# Substitutions in an antibody Fv against ribosomal protein bS20

The target is the bacterial small ribosomal subunit protein bS20.

Target sequence: MANIKSAIKRAELNVKQNNRNSAQKSAMRSAIKAFEANPNEELFRAASSSIDKAKSKGLIHKNKASRDKARLASKLAK

Starting Fv, with each chain numbered sequentially: VH: QITLKESGPTLVKPTQTLTLTCTVSGFSLTKSDVNWIRQPPGKALEWLGVIYGNDKKDYNAAFMSRLTITKDNSKNQVVLTMNNMDPVDTATYYCARDLSSYLSTALDYWGQGTLVTVSS VL: DIQMTQSPSSLSASVGDRVTITCKASQDIFDDLAWYQQKPGKAPKLLIYDDDKRHTGVPDRFSGSGYGTDFTFTISSLQPEDIATYFCQQEADGYFTFGQGTKLEIK

This is the structural model for those sequences.
Amino acid sequence: MANIKSAIKRAELNVKQNNRNSAQKSAMRSAIKAFEANPNEELFRAASSSIDKAKSKGLIHKNKASRDKARLASKLAK
Amino acid sequence: QITLKESGPTLVKPTQTLTLTCTVSGFSLTKSDVNWIRQPPGKALEWLGVIYGNDKKDYNAAFMSRLTITKDNSKNQVVLTMNNMDPVDTATYYCARDLSSYLSTALDYWGQGTLVTVSS
Amino acid sequence: DIQMTQSPSSLSASVGDRVTITCKASQDIFDDLAWYQQKPGKAPKLLIYDDDKRHTGVPDRFSGSGYGTDFTFTISSLQPEDIATYFCQQEADGYFTFGQGTKLEIK
């Protein structure tokens, strides 16, 4: 059986080491939330740019960035 | 009240095509994404694919050769079609809504599931 | 493929106990992790998303923490109605991958 106490300690350490990355992802999620509350082209571009920036910083995988942008595009009305 | 409900046959013979329908209520299929997930008896959940609000789709690569997801927005229905069924495809099949308001990594509402048995 | 490994596979605890379950991802999934409760014969119910955020209506006794590859799920004070199997789930690569589950029983 894997050492559960060791896994818990590693999870706690990872949280502290990555608090800055969590804050940057939170900024991306806020841009997405703003777009979803009021779908329009300007907020779509801002949210998409934020997703691309997060991908460039290695905070999300490229496949997730692509899918998230496709999901946002599907909510943009014409 | 948000609901999803799976319907279709509960017994399918090997090589036959499975067609399952997910009927939704309380939300719009044009603004939400719907996923299909299955759970073989005693095993972990397996994601099959998603249909987006704009009708675009993504499939799990392991199933994409025999899997089609479609929908009819006016009937509130999402349809799973899976060709060439095999006994290993025996599972409970679920449809579930993406928690898409914030592009979160979760499925917030699930149907009750339907058990599909593949057997001669 | 990103694989999710849960620990332990089963556990038994008393009402009022603190219960902790862990998930380990085979690759960095950042904070893109969710936790579900599944009672026998029922569909999964979302408890935690984005690592540590409670879904609407989920009691405060349920919490999540972690980042990267190692994650914990905690029930701070176990209640009788918490008998269930608990699953973690990731979508960091655009695909949903689920842990095998932890079966929780009450002594």
């Amino acid at each position: 059986m894997a050492n559960i106490k060791s896994a818990i300690k590693r999870a706690e350490l990872n949280v502290k080491q990555n608090n800055r990355n969590s804050a940057q992802k939170s900024a991306m999620r806020s841009a997405i939330k703003a777009f979803e509350a009021n779908p329009n082209e300007e907020l779509f571009r801002a949210a998409s740019s934020s997703i691309d920036k997060a991908k460039s910083k290695g905070l999300i995988h490229k496949n997730k960035a692509s899918r998230d942008k496709a999901r946002l595009a599907s909510k943009l009305a014409k | 009240q948000i609901t999803l409900k799976e319907s279709g046959p509960t017994l399918v013979k090997p090589t036959q095509t499975l067609t399952l329908t997910c009927t939704v209520s309380g939300f719009s299929l044009t603004k939400s994404d719907v996923n299909w997930i299955r759970q073989p008896p005693g095993k972990a959940l397996e994601w099959l694919g998603v249909i987006y609000g704009n009708d675009k789709k993504d499939y799990n690569a392991a199933f994409m050769s025999r899997l089609t997801i479609t929908k009819d927005n006016s009937k509130n229905q999402v349809v799973l079609t899976m060709n060439n069924m095999d006994p290993v495809d025996t599972a409970t099949y679920y449809c579930a809504r993406d928690l898409s308001s914030y592009l979160s990594t979760a499925l917030d509402y699930w149907g009750q599931g339907t058990l599909v048995t593949v057997s001669s | 493929d990103i694989q999710m490994t849960q620990s332990p596979s089963s556990l038994s605890a008393s009402v009022g106990d603190r219960v902790t379950i862990t998930c380990k991802a085979s690759q960095d999934i950042f904070d893109d992790l969710a936790w579900y409760q599944q009672k026998p014969g029922k569909a999964p119910k979302l408890l935690i998303y984005d690592d540590d955020k409670r879904h609407t209506g989920v009691p405060d006794r349920f919490s999540g923490s972690g980042y990267g590859t190692d994650f914990t799920f905690t029930i701070s004070s176990l209640q009788p109605e918490d008998i269930a199997t608990y699953f973690c789930q990731q979508e960091a690569d655009g695909y949903f991958t689920f842990g095998q589950g932890t079966k929780l029983e009450i002594k």

All structures and effects on binding are computed, not measured, and reflect how a structure prediction model judges the interface.

## Heavy-chain CDR2 and the CDR3 loops

The first variant makes heavy-chain N54I in CDR2. The starting design cannot be placed reliably on the target, so the asparagine has no assignable contacts. Predicted binding is far stronger, and the substitution is carried forward. I54 rests against target A70 and A73, and its backbone hydrogen-bonds to target S74. A hydrophobic side chain probably suits this alanine-lined helix face better than a polar amide does.

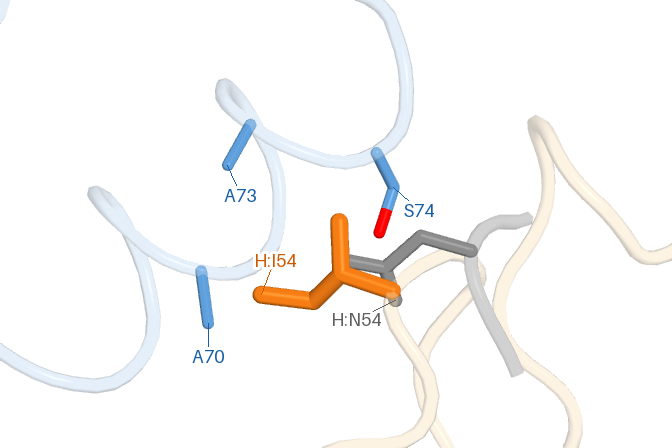
Heavy-chain N54I, with the old side chain in gray, the new one in orange, and target A70, A73 and S74 in blue. Here and below, any dashes link polar atoms that lie close in one sampled model; the text goes by what most predictions agree on, which may be fewer bonds.

Heavy-chain Y102G + light-chain E91D alters both CDR3 loops. Y102 lies against target K33, with its backbone bonded to E36, while E91 forms salt bridges with target K64, R67 and R71. The pair is predicted to be harmless but is not adopted. G102 keeps the backbone bond, and the shorter D91 reaches only K64. New salt bridges, from heavy-chain D33 to target R71 and light-chain D32 to target K25, may compensate.

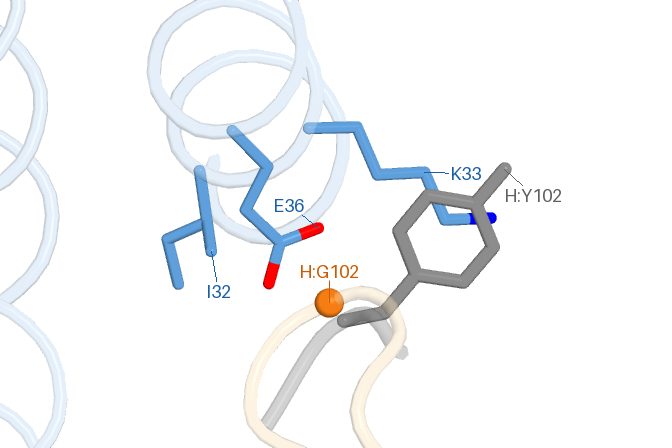
Heavy-chain Y102G beside target I32, K33 and E36.

Heavy-chain Y102P + light-chain G94N replaces the same tyrosine and a CDR3 glycine whose backbone bonds to target R67. This variant is far less likely to bind, by the model, than the best design so far. No reliable complex emerges. Proline lacks an amide hydrogen and asparagine is less flexible than glycine, so either could disrupt a backbone contact.

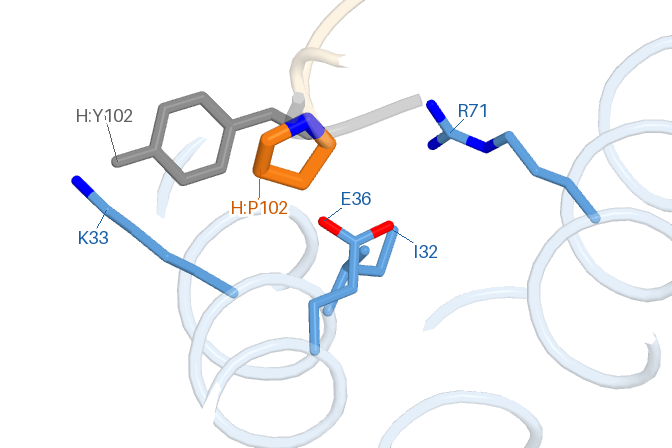
Heavy-chain Y102P with target I32, K33, E36 and R71.

In heavy-chain S100Q + light-chain D93Q, both in CDR3, the original serine grazes target E36 and K75, and the aspartate rests on target H61. The pair is predicted to impair binding. The glutamines keep the same partners, so the contacts do not explain the loss.

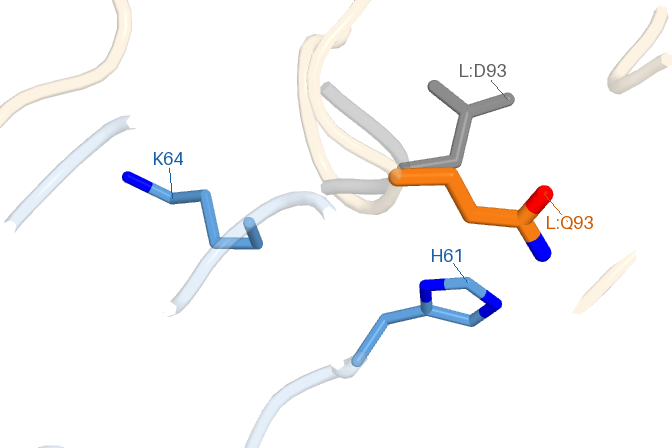
Light-chain D93Q near target H61 and K64.

Light-chain D93F + Y95R again replaces the aspartate on target H61, along with a tyrosine that brushes target R67. Predicted binding is much weaker. F93 stays on H61 and adds a backbone bond to target N63, while R95 finds no stable partner. Added positive charge near a basic surface may be responsible.

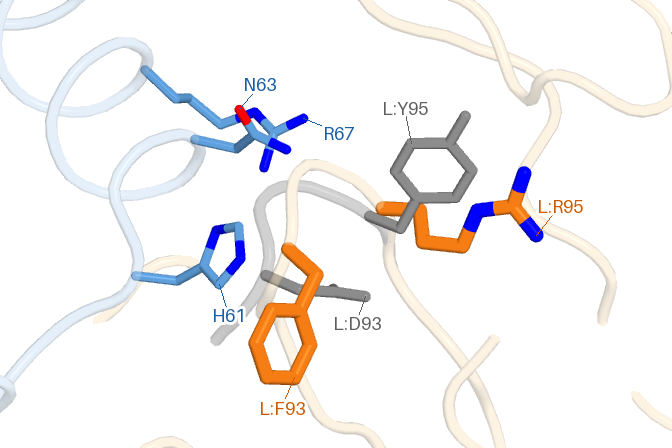
Light-chain D93F + Y95R with target H61, N63 and R67.

Heavy-chain Y102E + light-chain D31Y changes the tyrosine on target K33 and a CDR1 aspartate salt-bridged to target R29. Predicted binding is essentially unchanged, and neither is kept. E102 gains a salt bridge to K33, while Y31 lies against R29 and hydrogen-bonds to it. The ion pair gained may offset the one lost.

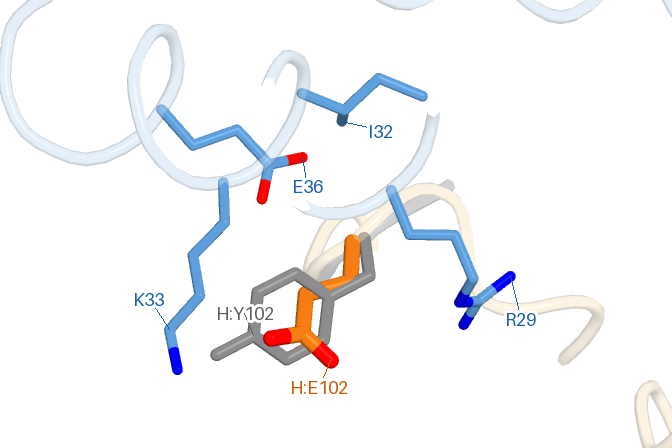
Heavy-chain Y102E with target R29, I32, K33 and E36.

## Around the target's C-terminal helix

Heavy-chain Y52D + light-chain F96E replaces aromatic rings with acids. Y52, in CDR2, covers target R67, A70 and R71 and hydrogen-bonds to R67, whereas F96, in CDR3, only skims the arginines. The variant underperforms badly in silico. Both acids make marginal contact, and heavy-chain D33 and G53 lose their bonds to target S74. Salt bridges gained elsewhere apparently cannot replace the lost packing and hydrogen bonds.

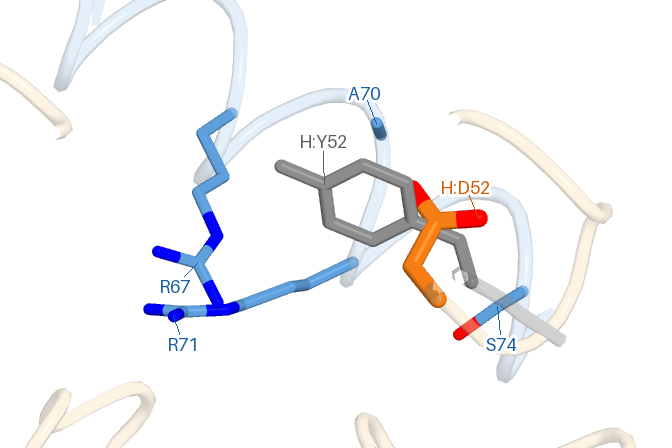
Heavy-chain Y52D facing target R67, A70, R71 and S74.

Heavy-chain D58E + light-chain A92V enlarges a CDR2 aspartate at the edge of target R67 and a CDR3 alanine that grazes target H61 and K64. The combination is predicted to be harmful. The new residues touch the same partners just as lightly, leaving the cause unclear.

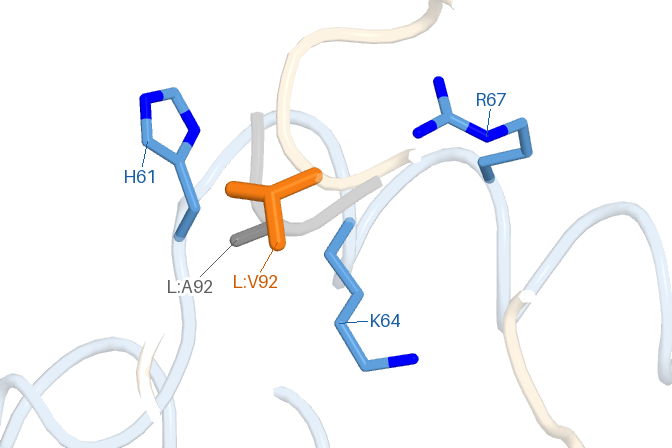
Light-chain A92V near target H61, K64 and R67.

Heavy-chain D33Q + light-chain D93N replaces a CDR1 aspartate hydrogen-bonded to target S74 and the aspartate on target H61. The pair is predicted to improve binding, and both are carried forward. Q33 keeps the S74 bond and also lies against target R71, while N93 stays on H61 and adds a backbone bond to target N63. Glutamine's longer reach may help, although the two effects cannot be separated.

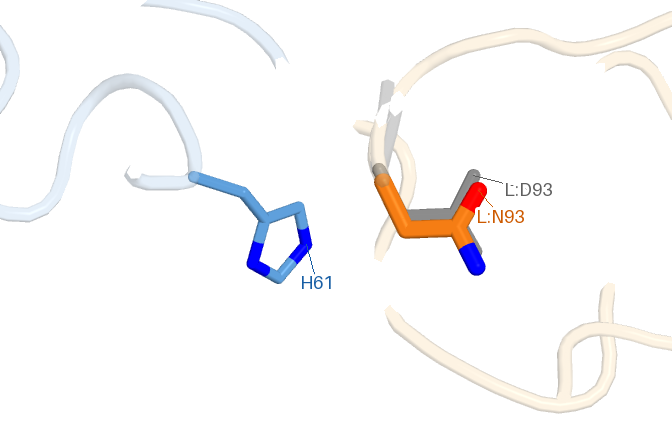
Light-chain D93N beside target H61.

Heavy-chain Y52Q + L103M changes the tyrosine covering target R67, A70 and R71 and a CDR3 leucine set against target M28, I32 and D68. Predicted binding is weaker. M103 still finds packing, on target M28, R29 and I32, but Q52 hardly reaches its helix, and heavy-chain Y102 loses its bond to target E36. Loss of the ring is a plausible cause.

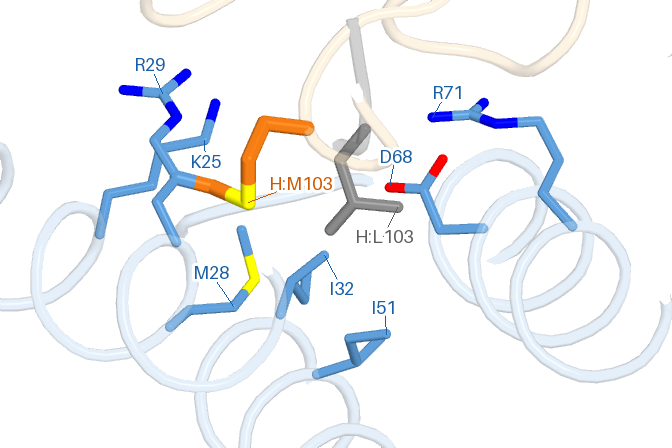
Heavy-chain L103M among target residues including M28, R29, I32 and D68.

Light-chain Y95V alone removes the ring that brushes target R67. It is predicted to be harmless and is not adopted. V95 makes no lasting contact, and light-chain N93 loses its bond to target N63, suggesting that neither the ring nor that bond is essential.

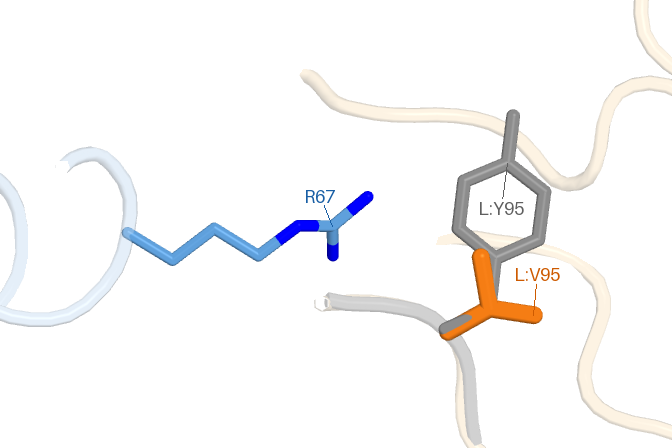
Light-chain Y95V near target R67.

Heavy-chain Y52W + D98E enlarges the ring over target R67, A70 and R71 and lengthens a CDR3 acid paired with R71. The variant underperforms the best design so far in silico. W52 keeps the same packing partners and E98 bridges both arginines, although heavy-chain Y102 loses packing against target E36. These contacts offer no clear explanation.

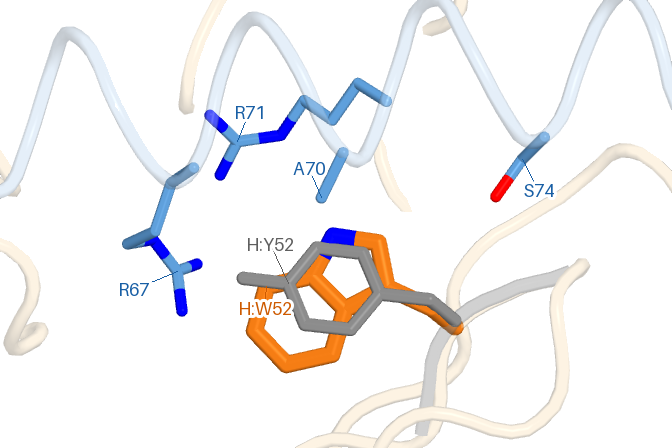
Heavy-chain Y52W facing target R67, A70, R71 and S74.

Heavy-chain Y52D + light-chain A92Y replaces that same tyrosine and the alanine bordering target H61 and K64. The pair is predicted to be very harmful. Y92 settles against target I60 and H61 and bonds to the backbone of G58, but D52 merely grazes target A70. Heavy-chain Q33 and G53 release target S74, and heavy-chain I54 leaves target A73. Both Y52D variants lose S74 bonds, suggesting that the tyrosine helps position its neighbors.

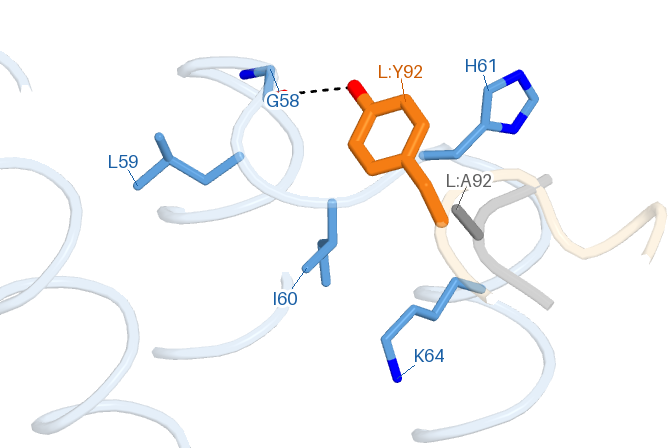
Light-chain A92Y with target G58, L59, I60, H61 and K64.

## The interface rim and heavy-chain CDR3

In heavy-chain K56R + light-chain D31S, the CDR2 lysine scarcely reaches target A70, and the aspartate forms salt bridges with target K25 and R29. The variant is more likely to bind, by the model, and becomes the best design so far. R56 lies on A70 and hydrogen-bonds to the side chain and backbone of target S66, while S31 hydrogen-bonds to R29. Arginine's broad, donor-rich head may outweigh the lost salt bridges, though neither substitution is tested alone.

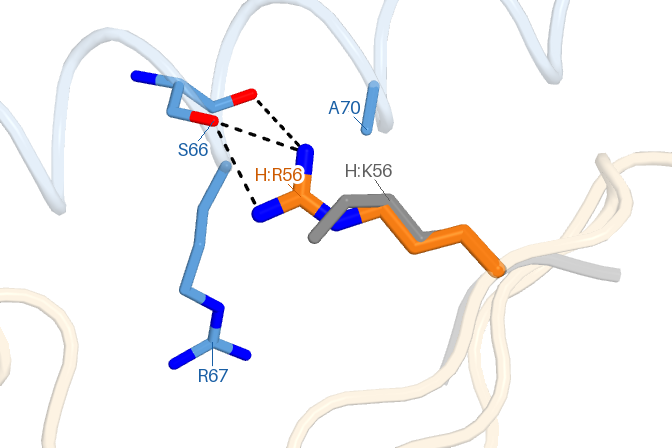
Heavy-chain K56R with target S66, R67 and A70.

Light-chain D32Y + Y95E changes a CDR1 aspartate in slight contact with target R29 and K64, and the tyrosine near target R67. Predicted binding stays about level, and neither is retained. Y32 sits against target I60 and K64, E95 remains peripheral, and light-chain E91 loses its salt bridge to R67. The gain and loss may cancel.

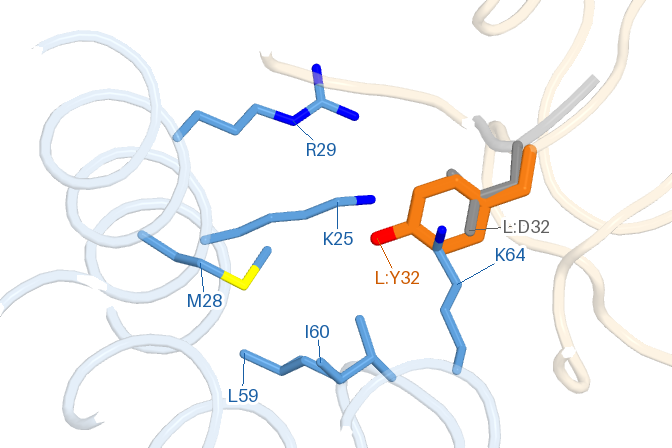
Light-chain D32Y among target residues including K25, R29, I60 and K64.

Light-chain F96W enlarges the ring that skims target R67 and R71. The substitution is neutral in silico and is left out. W96 only grazes R71, consistent with a position that has spare room but offers little packing against the target.

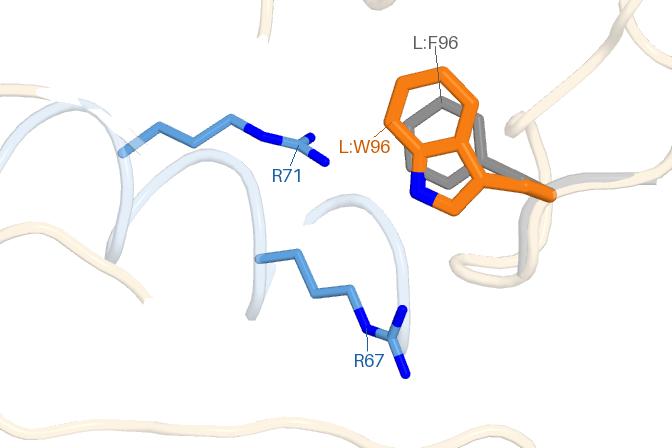
Light-chain F96W near target R67 and R71.

Heavy-chain K31R + Y102G replaces a CDR1 lysine loosely touching target S74, K75, A77 and K78, and the tyrosine contacting target K33 and E36. The pair is predicted to be harmless and is not adopted. R31 rests on A77, while G102 loses the E36 bond. Heavy-chain L103 now meets target K25 and M28, and heavy-chain T105 bonds to target K64, so the loop seems to exchange comparable contacts.

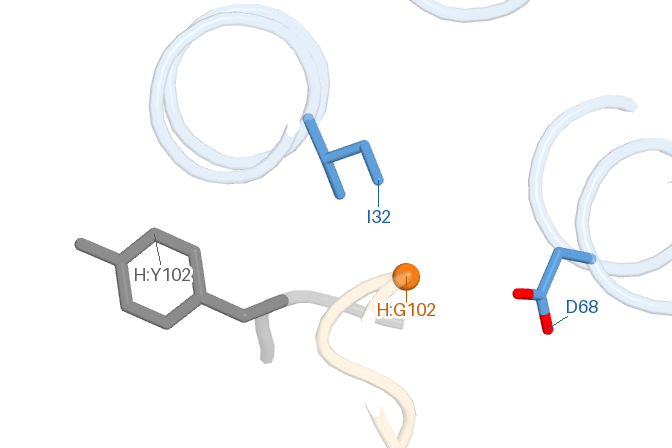
Heavy-chain Y102G near target I32 and D68, with the old binder overlaid on the new pose.

Heavy-chain Y102G + L103G removes that tyrosine and the adjacent leucine, which has no persistent target contact in the best design so far. The pair is predicted to be helpful, and both are kept. G102 retains the backbone bond to target E36, the G103 backbone bonds to target K64, and light-chain E91 gains packing against K64. Heavy-chain S100 loses its bond to target K75. Since the other Y102G variants are neutral, the gain may come from L103G or from the flexibility of consecutive glycines.

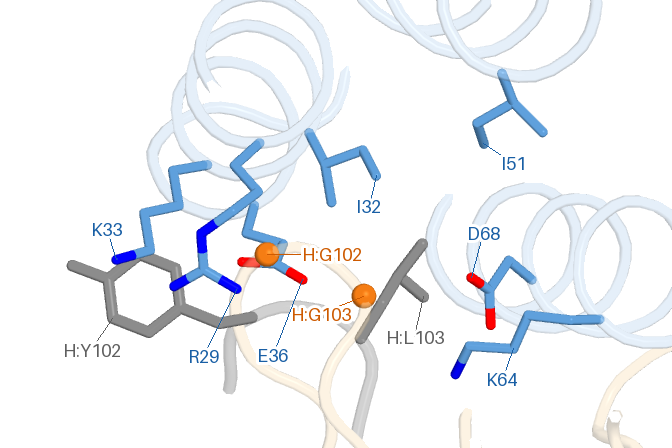
Heavy-chain Y102G + L103G among target residues including I32, K33, E36 and K64.

## The whole interface

The best design overall carries heavy-chain D33Q + N54I + K56R + Y102G + L103G and light-chain D31S + D93N. Its interface is modelled with confidence, and its predicted binding is far stronger than that of the starting design.

Final sequence: VH: QITLKESGPTLVKPTQTLTLTCTVSGFSLTKSQVNWIRQPPGKALEWLGVIYGIDRKDYNAAFMSRLTITKDNSKNQVVLTMNNMDPVDTATYYCARDLSSGGSTALDYWGQGTLVTVSS VL: DIQMTQSPSSLSASVGDRVTITCKASQDIFSDLAWYQQKPGKAPKLLIYDDDKRHTGVPDRFSGSGYGTDFTFTISSLQPEDIATYFCQQEANGYFTFGQGTKLEIK

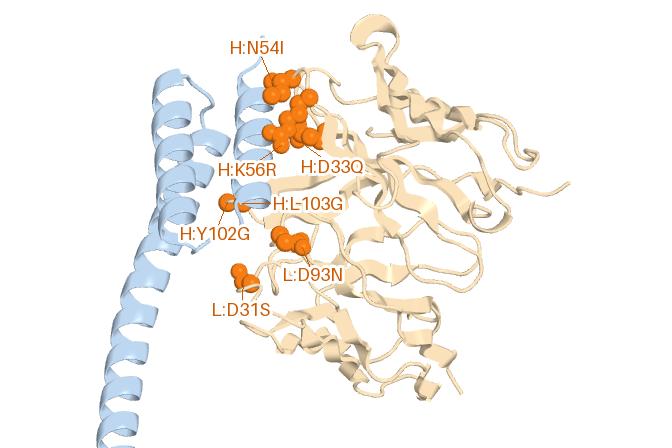
The final complex, with the target in pale blue, the binder in pale orange, and side chains that differ from the start as orange spheres.

The predictions favor a binder anchored on the target helix from K64 to S74. Hydrophobic heavy-chain I54 over target A70 and A73 is the only gain traced to a single substitution. Beside it, heavy-chain Y52 covers target R67, A70 and R71, while long hydrogen-bonding side chains, heavy-chain Q33 and R56, reach target S74 and S66. Acids meet the target's positive charges: heavy-chain D58 and D98 pair with R67 and R71, light-chain E91 with K64 and R71, and light-chain D32 and D50 with K25 and R29. Glycine suits heavy-chain positions 53, 102 and 103 and light-chain position 94, where the backbone makes the contact.

The warnings come from paired substitutions and are less certain. The predictions disfavor every variant that replaces heavy-chain Y52, most strongly with aspartate, so acids appear useful around the packed core but not in place of it. They also argue against stiffening the CDR3 loops, enlarging light-chain A92, or adding positive charge to light-chain CDR3.